Target, ribosome-binding factor A from an unclassified Candidatus Omnitrophota bacterium: MATDKRCLRVAEFIRQEAAQVLQRLDNPDNQFFTITRVKVKKDLKSAIIYFSVLGGEEEKNETLSYLEEVSSYLRREIGKGMHIRYIPELYFRFDPSIEGSARIAELLKMAKK

Starting binder, a nanobody of 126 residues: QVQLQESGGGLVQAGGSLTLSCAVSGLTSINIVMGWFRQAPGKEREFVAAIREITGKAYYTDSVKGRFTISRDNAKNTVFLQMNSLKPEDTAVYYCAAINTIRGSLAYKEERYRYWGQGTQVTVSS

The site combines a target loop from Leu25 to Gln31, the strand residue Phe33, and a helical face carrying Glu62, Ser65, Tyr66, Glu69, Val70 and Tyr73. The nanobody meets it with its three binding loops, CDR1, CDR2 and CDR3. Numbering runs sequentially along each chain, without an antibody scheme.

All structures and binding effects here are computed, and would take experiments to confirm. Each mutant carries two binder edits and is compared with the baseline, the best design so far.

## Positions 101 and 105

What do Thr101Ile and Ser105Arg, both in CDR3, do to the starting design?

The mutant scores below it. The original hydroxyls hydrogen-bond to target Asp29 and Glu62, respectively. Isoleucine has no such group, and arginine may be too long to use the acid that serine reaches. No reliable pose emerges to test either idea.

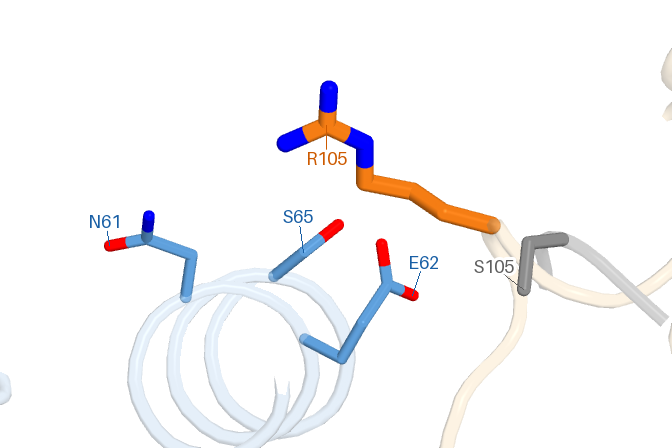
Ser105Arg near target Asn61, Glu62 and Ser65, with the old side chain gray, the new one orange and target residues blue. The close-ups each come from a single predicted structure, whose polar contacts are dashed; some don't hold up in repeat predictions, and the text doesn't count them.

## Positions 52 and 100

How does the binder fare with Arg52Lys in CDR2 and Asn100Thr in CDR3?

The pair is predicted to be very damaging, and leaves the binder's placement uncertain. Arg52 rests against target Tyr66 and forms a salt bridge with Glu69, while Asn100 hydrogen-bonds to target Asp26 and touches Pro28. Lysine keeps the charge and threonine stays polar, so shape and reach may matter too.

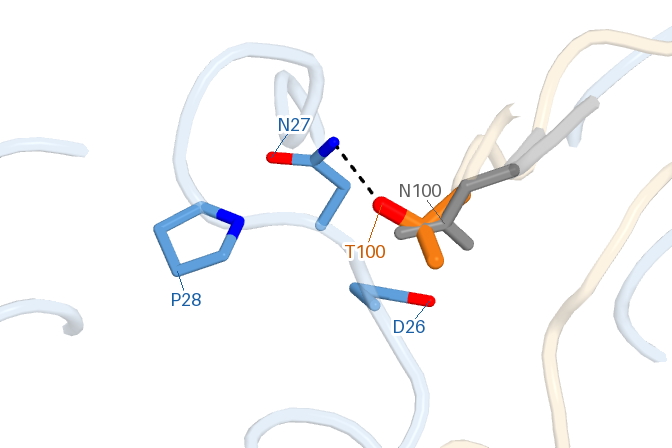
Asn100Thr beside target Asp26, Asn27 and Pro28.

## Positions 55 and 101

Where does a mutant with Thr55Tyr and Thr101Ser land?

It scores far below the baseline, with no dependable model of the complex. Thr55 in CDR2 hydrogen-bonds to target Glu69 and lies against Val70, a spot that a tyrosine ring might overfill. Serine could in principle keep Thr101's bond to target Asp29.

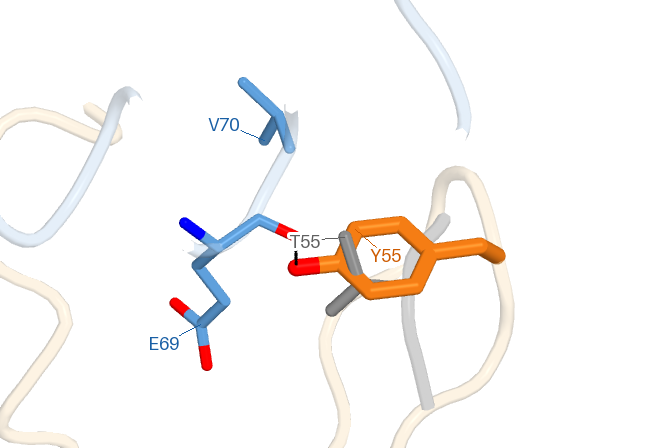
Thr55Tyr beside target Glu69 and Val70.

## Positions 52 and 105

What follows from Arg52Pro and Ser105Gly?

The predicted damage is large, and the pose is unresolved. Proline cannot make Arg52's salt bridge to target Glu69, and glycine lacks the hydroxyl that Ser105 offers target Glu62. Both edits may also alter the shape of their loops.

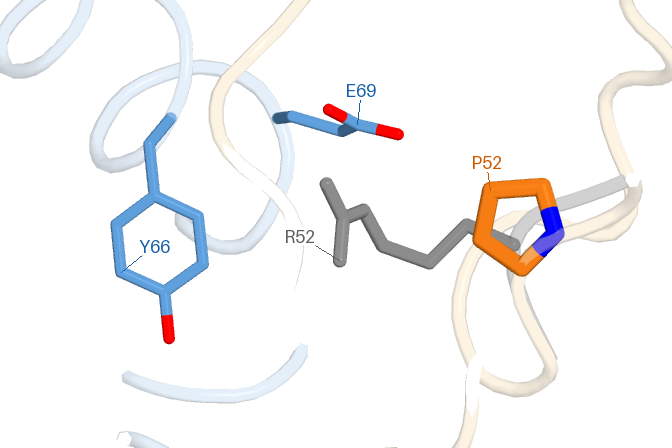
Arg52Pro beside target Tyr66 and Glu69.

## Positions 53 and 104

What is the effect of Glu53Val in CDR2 with Gly104Pro in CDR3?

The pair is predicted to be advantageous, and the mutant becomes the baseline. Gly104 only grazes target Glu62, whereas proline settles against Ser65 and Tyr66, plausibly adding nonpolar contact while stiffening the loop. Binder Asn100 stops packing against target Asp26. Neither residue at 53 contacts the target steadily, though removing a negative charge near this acidic site could also help.

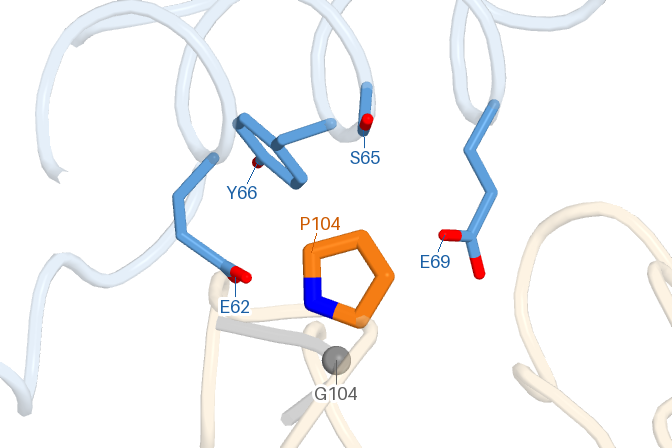
Gly104Pro beside target Glu62, Ser65, Tyr66 and Glu69.

## Positions 102 and 104

How do Ile102Val and Pro104Asp compare with the new baseline?

They score far below it and yield no trustworthy pose. Ile102 nestles among target Asn27, Gln31, Phe33 and Tyr66, a space that valine may underfill. Aspartate gives up the proline ring and would put negative charge near target Glu62 and Glu69.

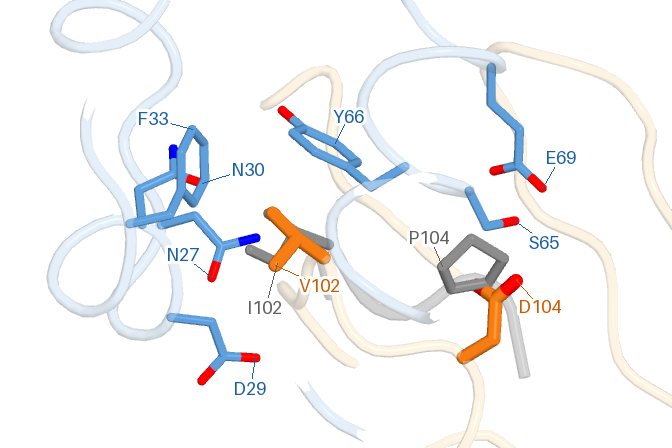
Ile102Val and Pro104Asp, with target Asn27, Asp29, Phe33, Ser65, Tyr66 and Glu69.

## Positions 55 and 106

What happens with Thr55Ile and Leu106Ile?

This mutant also falls far below the baseline, without a credible pose. Thr55 lies against target Val70, and Leu106 in CDR3 only brushes target Asp29. Such light contacts do not explain so large a drop.

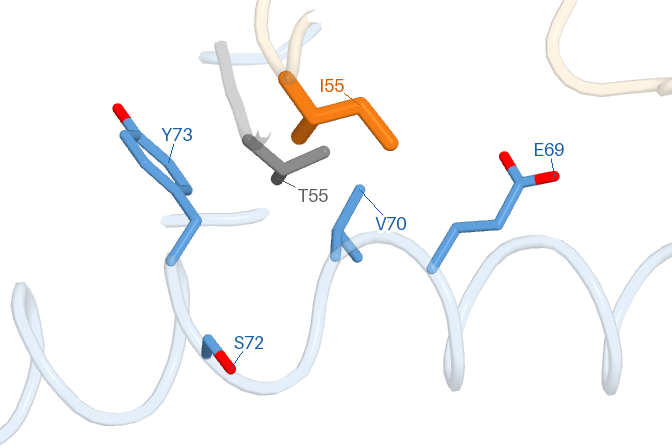
Thr55Ile beside target Glu69, Val70, Ser72 and Tyr73.

## Positions 100 and 104

What comes of pairing Asn100Asp with Pro104Ile?

The combination is predicted to be damaging. Asp100 trades contact with target Pro28 for hydrogen bonds to Asn27 and Asn30, while Ile104 loses proline's seat on target Ser65 and Tyr66. The binder shifts: its Ile30 and Thr55 gain contacts, but its Ser29 and Thr101 lose their bonds to target Asp26 and Asp29. The new contacts apparently fail to repay the losses.

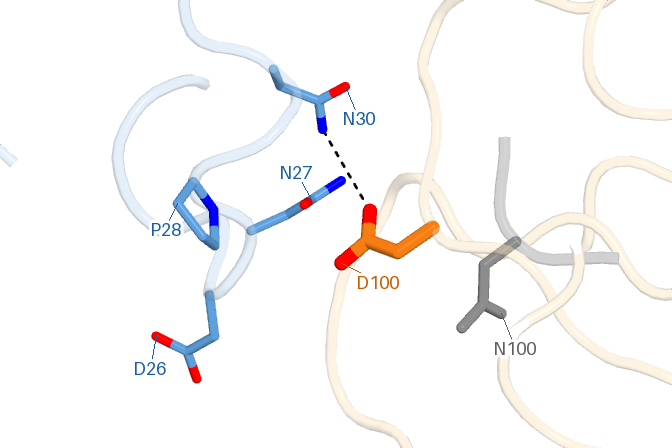
Asn100Asp beside target Asp26, Asn27, Pro28 and Asn30.

## Positions 29 and 59

How does Ser29Arg in CDR1 perform alongside Tyr59Asn in CDR2?

Together they score far below the baseline. Arg29 replaces a hydrogen bond to target Asp26 with a salt bridge, but the shorter Asn59 loses tyrosine's hydrogen bond to target Glu69. Binder Arg103 also loses its salt bridge to target Glu58. These losses may outweigh the new charge pair.

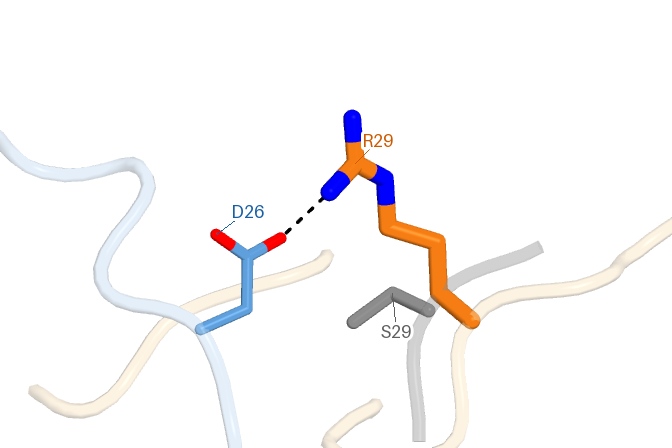
Ser29Arg beside target Asp26.

## Positions 103 and 114

What do the CDR3 edits Arg103Tyr and Arg114Gln bring?

The mutant scores above the baseline and replaces it. Arg103's salt bridge to target Glu58 goes, and the tyrosine lies against target Gln31, Glu59 and Glu62. Binder Thr101 and the Ile102 backbone switch their hydrogen bonds from target Asp29 to Gln31, and binder Asn31 gains contact with target Leu25. The ring may seat CDR3 better, although position 114, which has no steady contact, could contribute indirectly.

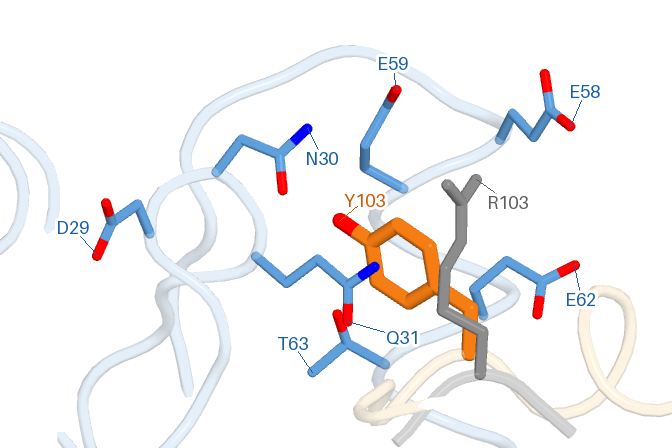
Arg103Tyr among target Asp29, Gln31, Glu58, Glu59 and Glu62.

## Positions 29 and 106

What does Ser29Arg do when its partner is Leu106Tyr?

This pair is predicted to be advantageous and is carried forward. Where serine now only skims the target loop, Arg29 lies along Asp26 and hydrogen-bonds to the Asn27 backbone. The backbones of binder Ile30 and Asn31 gain bonds to target Asp26, and Asn31 also bonds to Asn27. Position 106 merely grazes target Gln31 either way, so CDR1 is the likelier source of the gain. Arg29's earlier showing may reflect Tyr59Asn or the different baseline.

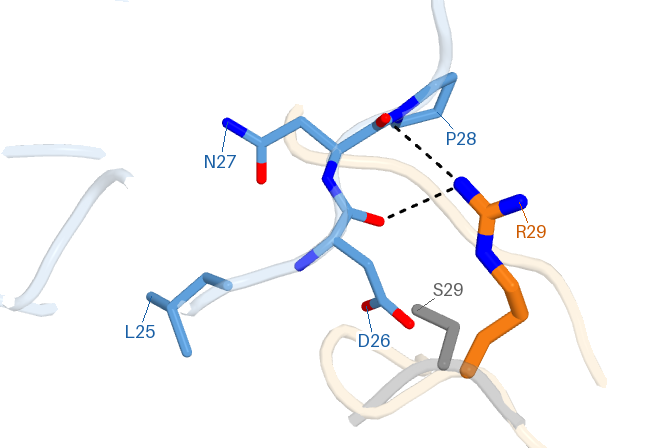
Ser29Arg beside target Leu25, Asp26, Asn27 and Pro28.

## Positions 29 and 103

Where do Arg29Leu and Tyr103Arg leave the design?

They leave it scoring below the baseline. Leu29 hardly reaches target Asp26, and the newly gained CDR1 hydrogen bonds vanish. Arg103 forms salt bridges with target Glu58 and Glu59, and CDR3 regains bonds to target Asp29, yet this apparently does not compensate.

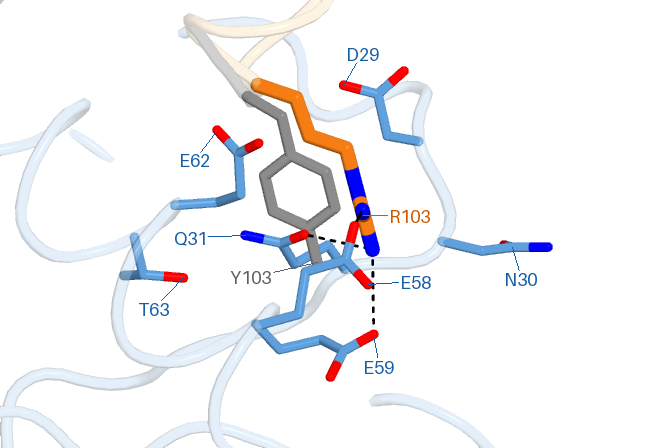
Tyr103Arg among target Asp29, Gln31, Glu58, Glu59 and Glu62.

## Positions 57 and 100

What is the result of Lys57Thr in CDR2 with Asn100Thr?

The edits are predicted to be damaging. Thr57 still touches target Glu69, but without lysine's complementary charge. Thr100 loses asparagine's bond to the target Asp26 backbone and its contact with Pro28. Binder Ile30 and Asn31 also lose their bonds to target Asp26 and Asn27, suggesting that Asn100 helps CDR1 hold this loop.

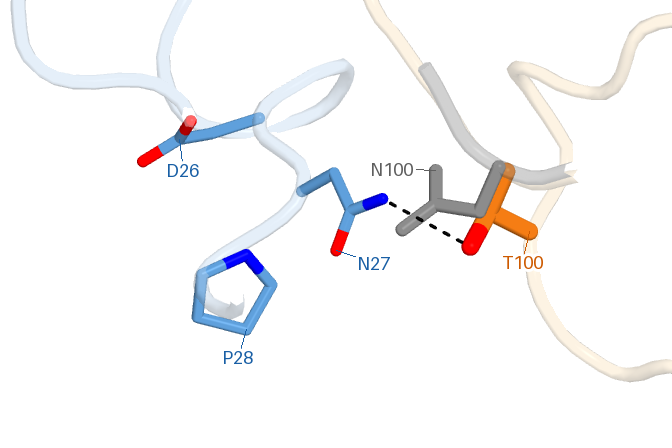
Asn100Thr with target Asp26, Asn27 and Pro28.

## Positions 31 and 55

How does a mutant carrying Asn31Arg in CDR1 and Thr55Ile do?

It scores below the baseline. Binder Asn31 touches target Leu25 and hydrogen-bonds to Asp26, Asn27 and Tyr66, whereas arginine only leans on Asp26. Binder Asn100 loses its bond too. Ile55 keeps contact with target Val70 and Tyr73 and adds Glu69, so position 31 looks the likelier cause, though Ile55 has appeared in a lower-scoring mutant before.

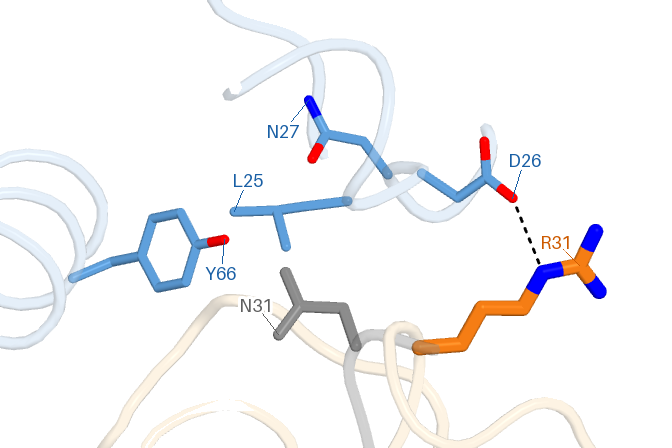
Asn31Arg beside target Leu25, Asp26, Asn27 and Tyr66.

## Positions 29 and 103 again

What happens when Arg29Ser accompanies Tyr103Phe?

The mutant scores far below the baseline. Ser29 has no steady contact, the bonds from binder Ile30 to target Asp26 and from binder Asn31 to target Asn27 disappear, and binder Thr55 leaves target Tyr73. Phe103 keeps tyrosine's contacts with target Gln31 and Glu62, which points toward position 29, although the missing hydroxyl may also matter in such polar surroundings.

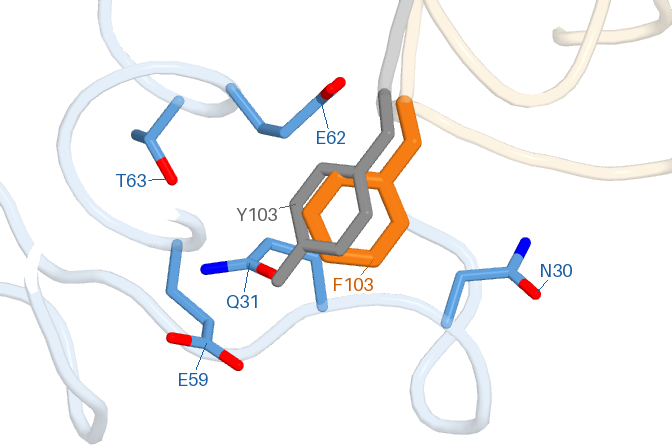
Tyr103Phe among target Gln31, Glu59, Glu62 and Thr63.

## Positions 100 and 103

What do Asn100Val and Tyr103His do to CDR3?

They are predicted to be highly damaging. Val100 touches target Asp26 and Pro28, but its side chain cannot hydrogen-bond. The smaller His103 ring leaves target Glu62 for Asp29 while still touching Gln31. Binder Thr101 and Ile102 lose their bonds to target Gln31, and Thr101 returns to Asp29, seemingly undoing the arrangement that came with Tyr103.

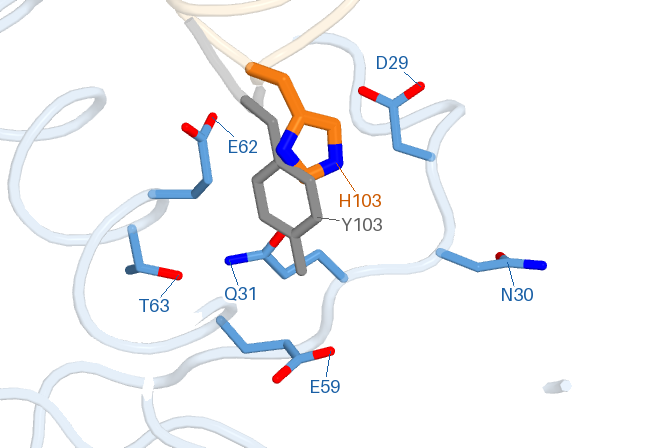
Tyr103His among target Asp29, Gln31, Glu59 and Glu62.

## Positions 31 and 102

How does the design respond to Asn31Leu and Ile102Ala?

Its score drops far below the baseline, and no convincing pose remains. Leucine lacks the amide with which binder Asn31 bonds to target Asn27 and Tyr66. Alanine would leave much of Ile102's place against target Phe33 and Tyr66 empty. Either loss could be responsible.

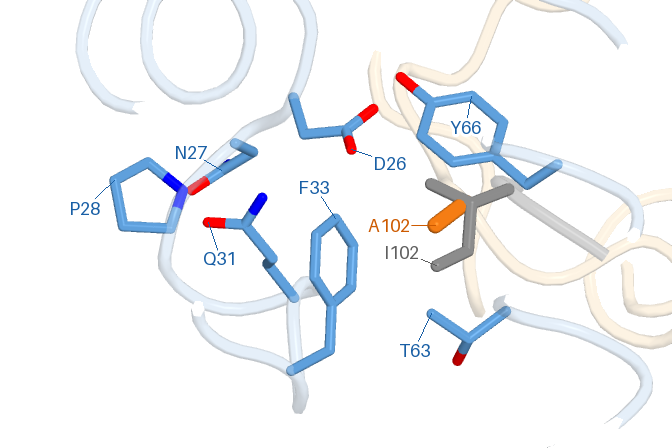
Ile102Ala among target Asn27, Gln31, Phe33 and Tyr66.

## Positions 52 and 103

What is the outcome of Arg52Lys with Tyr103Val?

Severe damage is predicted, and the binder cannot be placed with confidence. Valine is probably too short to span target Gln31 and Glu62 as tyrosine does. Lysine lacks the flat guanidinium group that may let Arg52 engage target Tyr66 and Glu69 together.

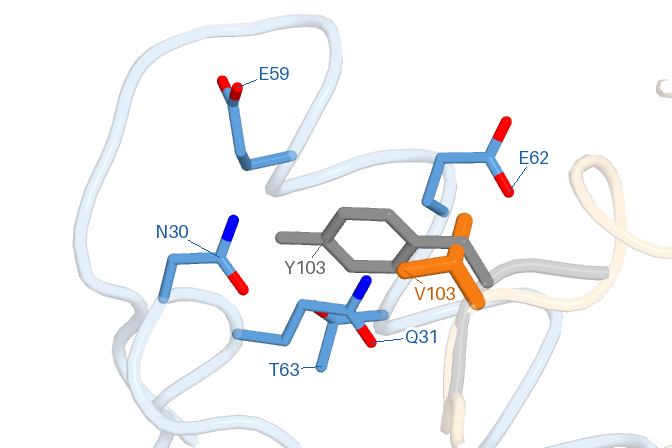
Tyr103Val laid onto the baseline's pose, with target Gln31, Glu59, Glu62 and Thr63.

## Positions 31 and 100

How do Asn31His and Asn100Glu fare together?

They score far below the baseline. His31 touches much of the site and hydrogen-bonds to the target backbone at Leu25 and Asp26, but loses asparagine's bonds to Asn27 and Tyr66. Glu100 keeps contact with target Pro28 yet loses the bond to Asp26, whose charge may repel it. Binder Ile30 loses its bond to that residue as well.

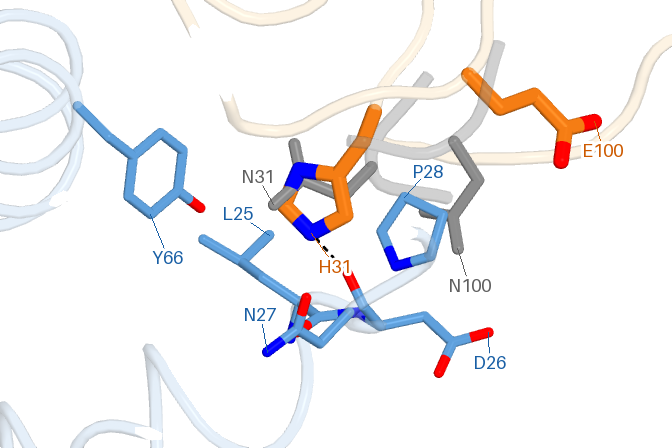
Asn31His and Asn100Glu, with target Leu25, Asp26, Asn27, Pro28 and Tyr66.

## What the predictions favor

The best design carries Ser29Arg, Glu53Val, Arg103Tyr, Gly104Pro, Leu106Tyr and Arg114Gln. It scores far above the start, and its interface is modelled with confidence.

Its sequence: QVQLQESGGGLVQAGGSLTLSCAVSGLTRINIVMGWFRQAPGKEREFVAAIRVITGKAYYTDSVKGRFTISRDNAKNTVFLQMNSLKPEDTAVYYCAAINTIYPSYAYKEERYQYWGQGTQVTVSS

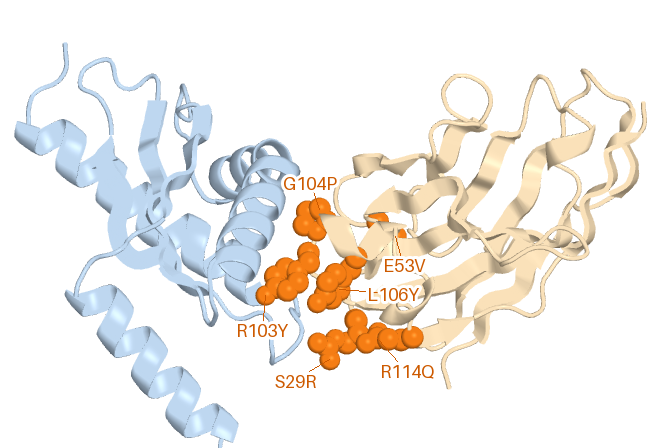
The final complex, with the target pale blue, the binder pale orange and the side chains that differ from the start as orange spheres.

Because edits come in pairs, each position's preference is an inference. Against the target loop around Asp26 and Asn27, the predictions favor a hydrogen-bond network built from binder Arg29, the Ile30 backbone and the compact amides of Asn31 and Asn100. Every mutant replacing either asparagine scores lower, whether the newcomer is charged, polar or nonpolar.

In CDR3, they favor a full-sized isoleucine at 102 against target Phe33 and Tyr66, tyrosine at 103 across target Gln31 and Glu62, and proline at 104 against the helix. Small hydroxyl side chains at 101 and 105 bond to target Gln31 and Glu62.

In CDR2, they favor Arg52, Lys57 and Tyr59 around target Glu69, nonpolar Ile54 against target Leu25 and Tyr73, and a small threonine at 55 beside target Val70. Binder positions 53, 106 and 114 have little or no contact, and their contribution is unclear.

The predictions argue against shrinking binder residues 102 or 103, enlarging 55, swapping Arg52 even for lysine, or placing acids at 100 or 104. On this acidic target, extra salt bridges do not ensure a better prediction, particularly when they come at the cost of existing hydrogen bonds.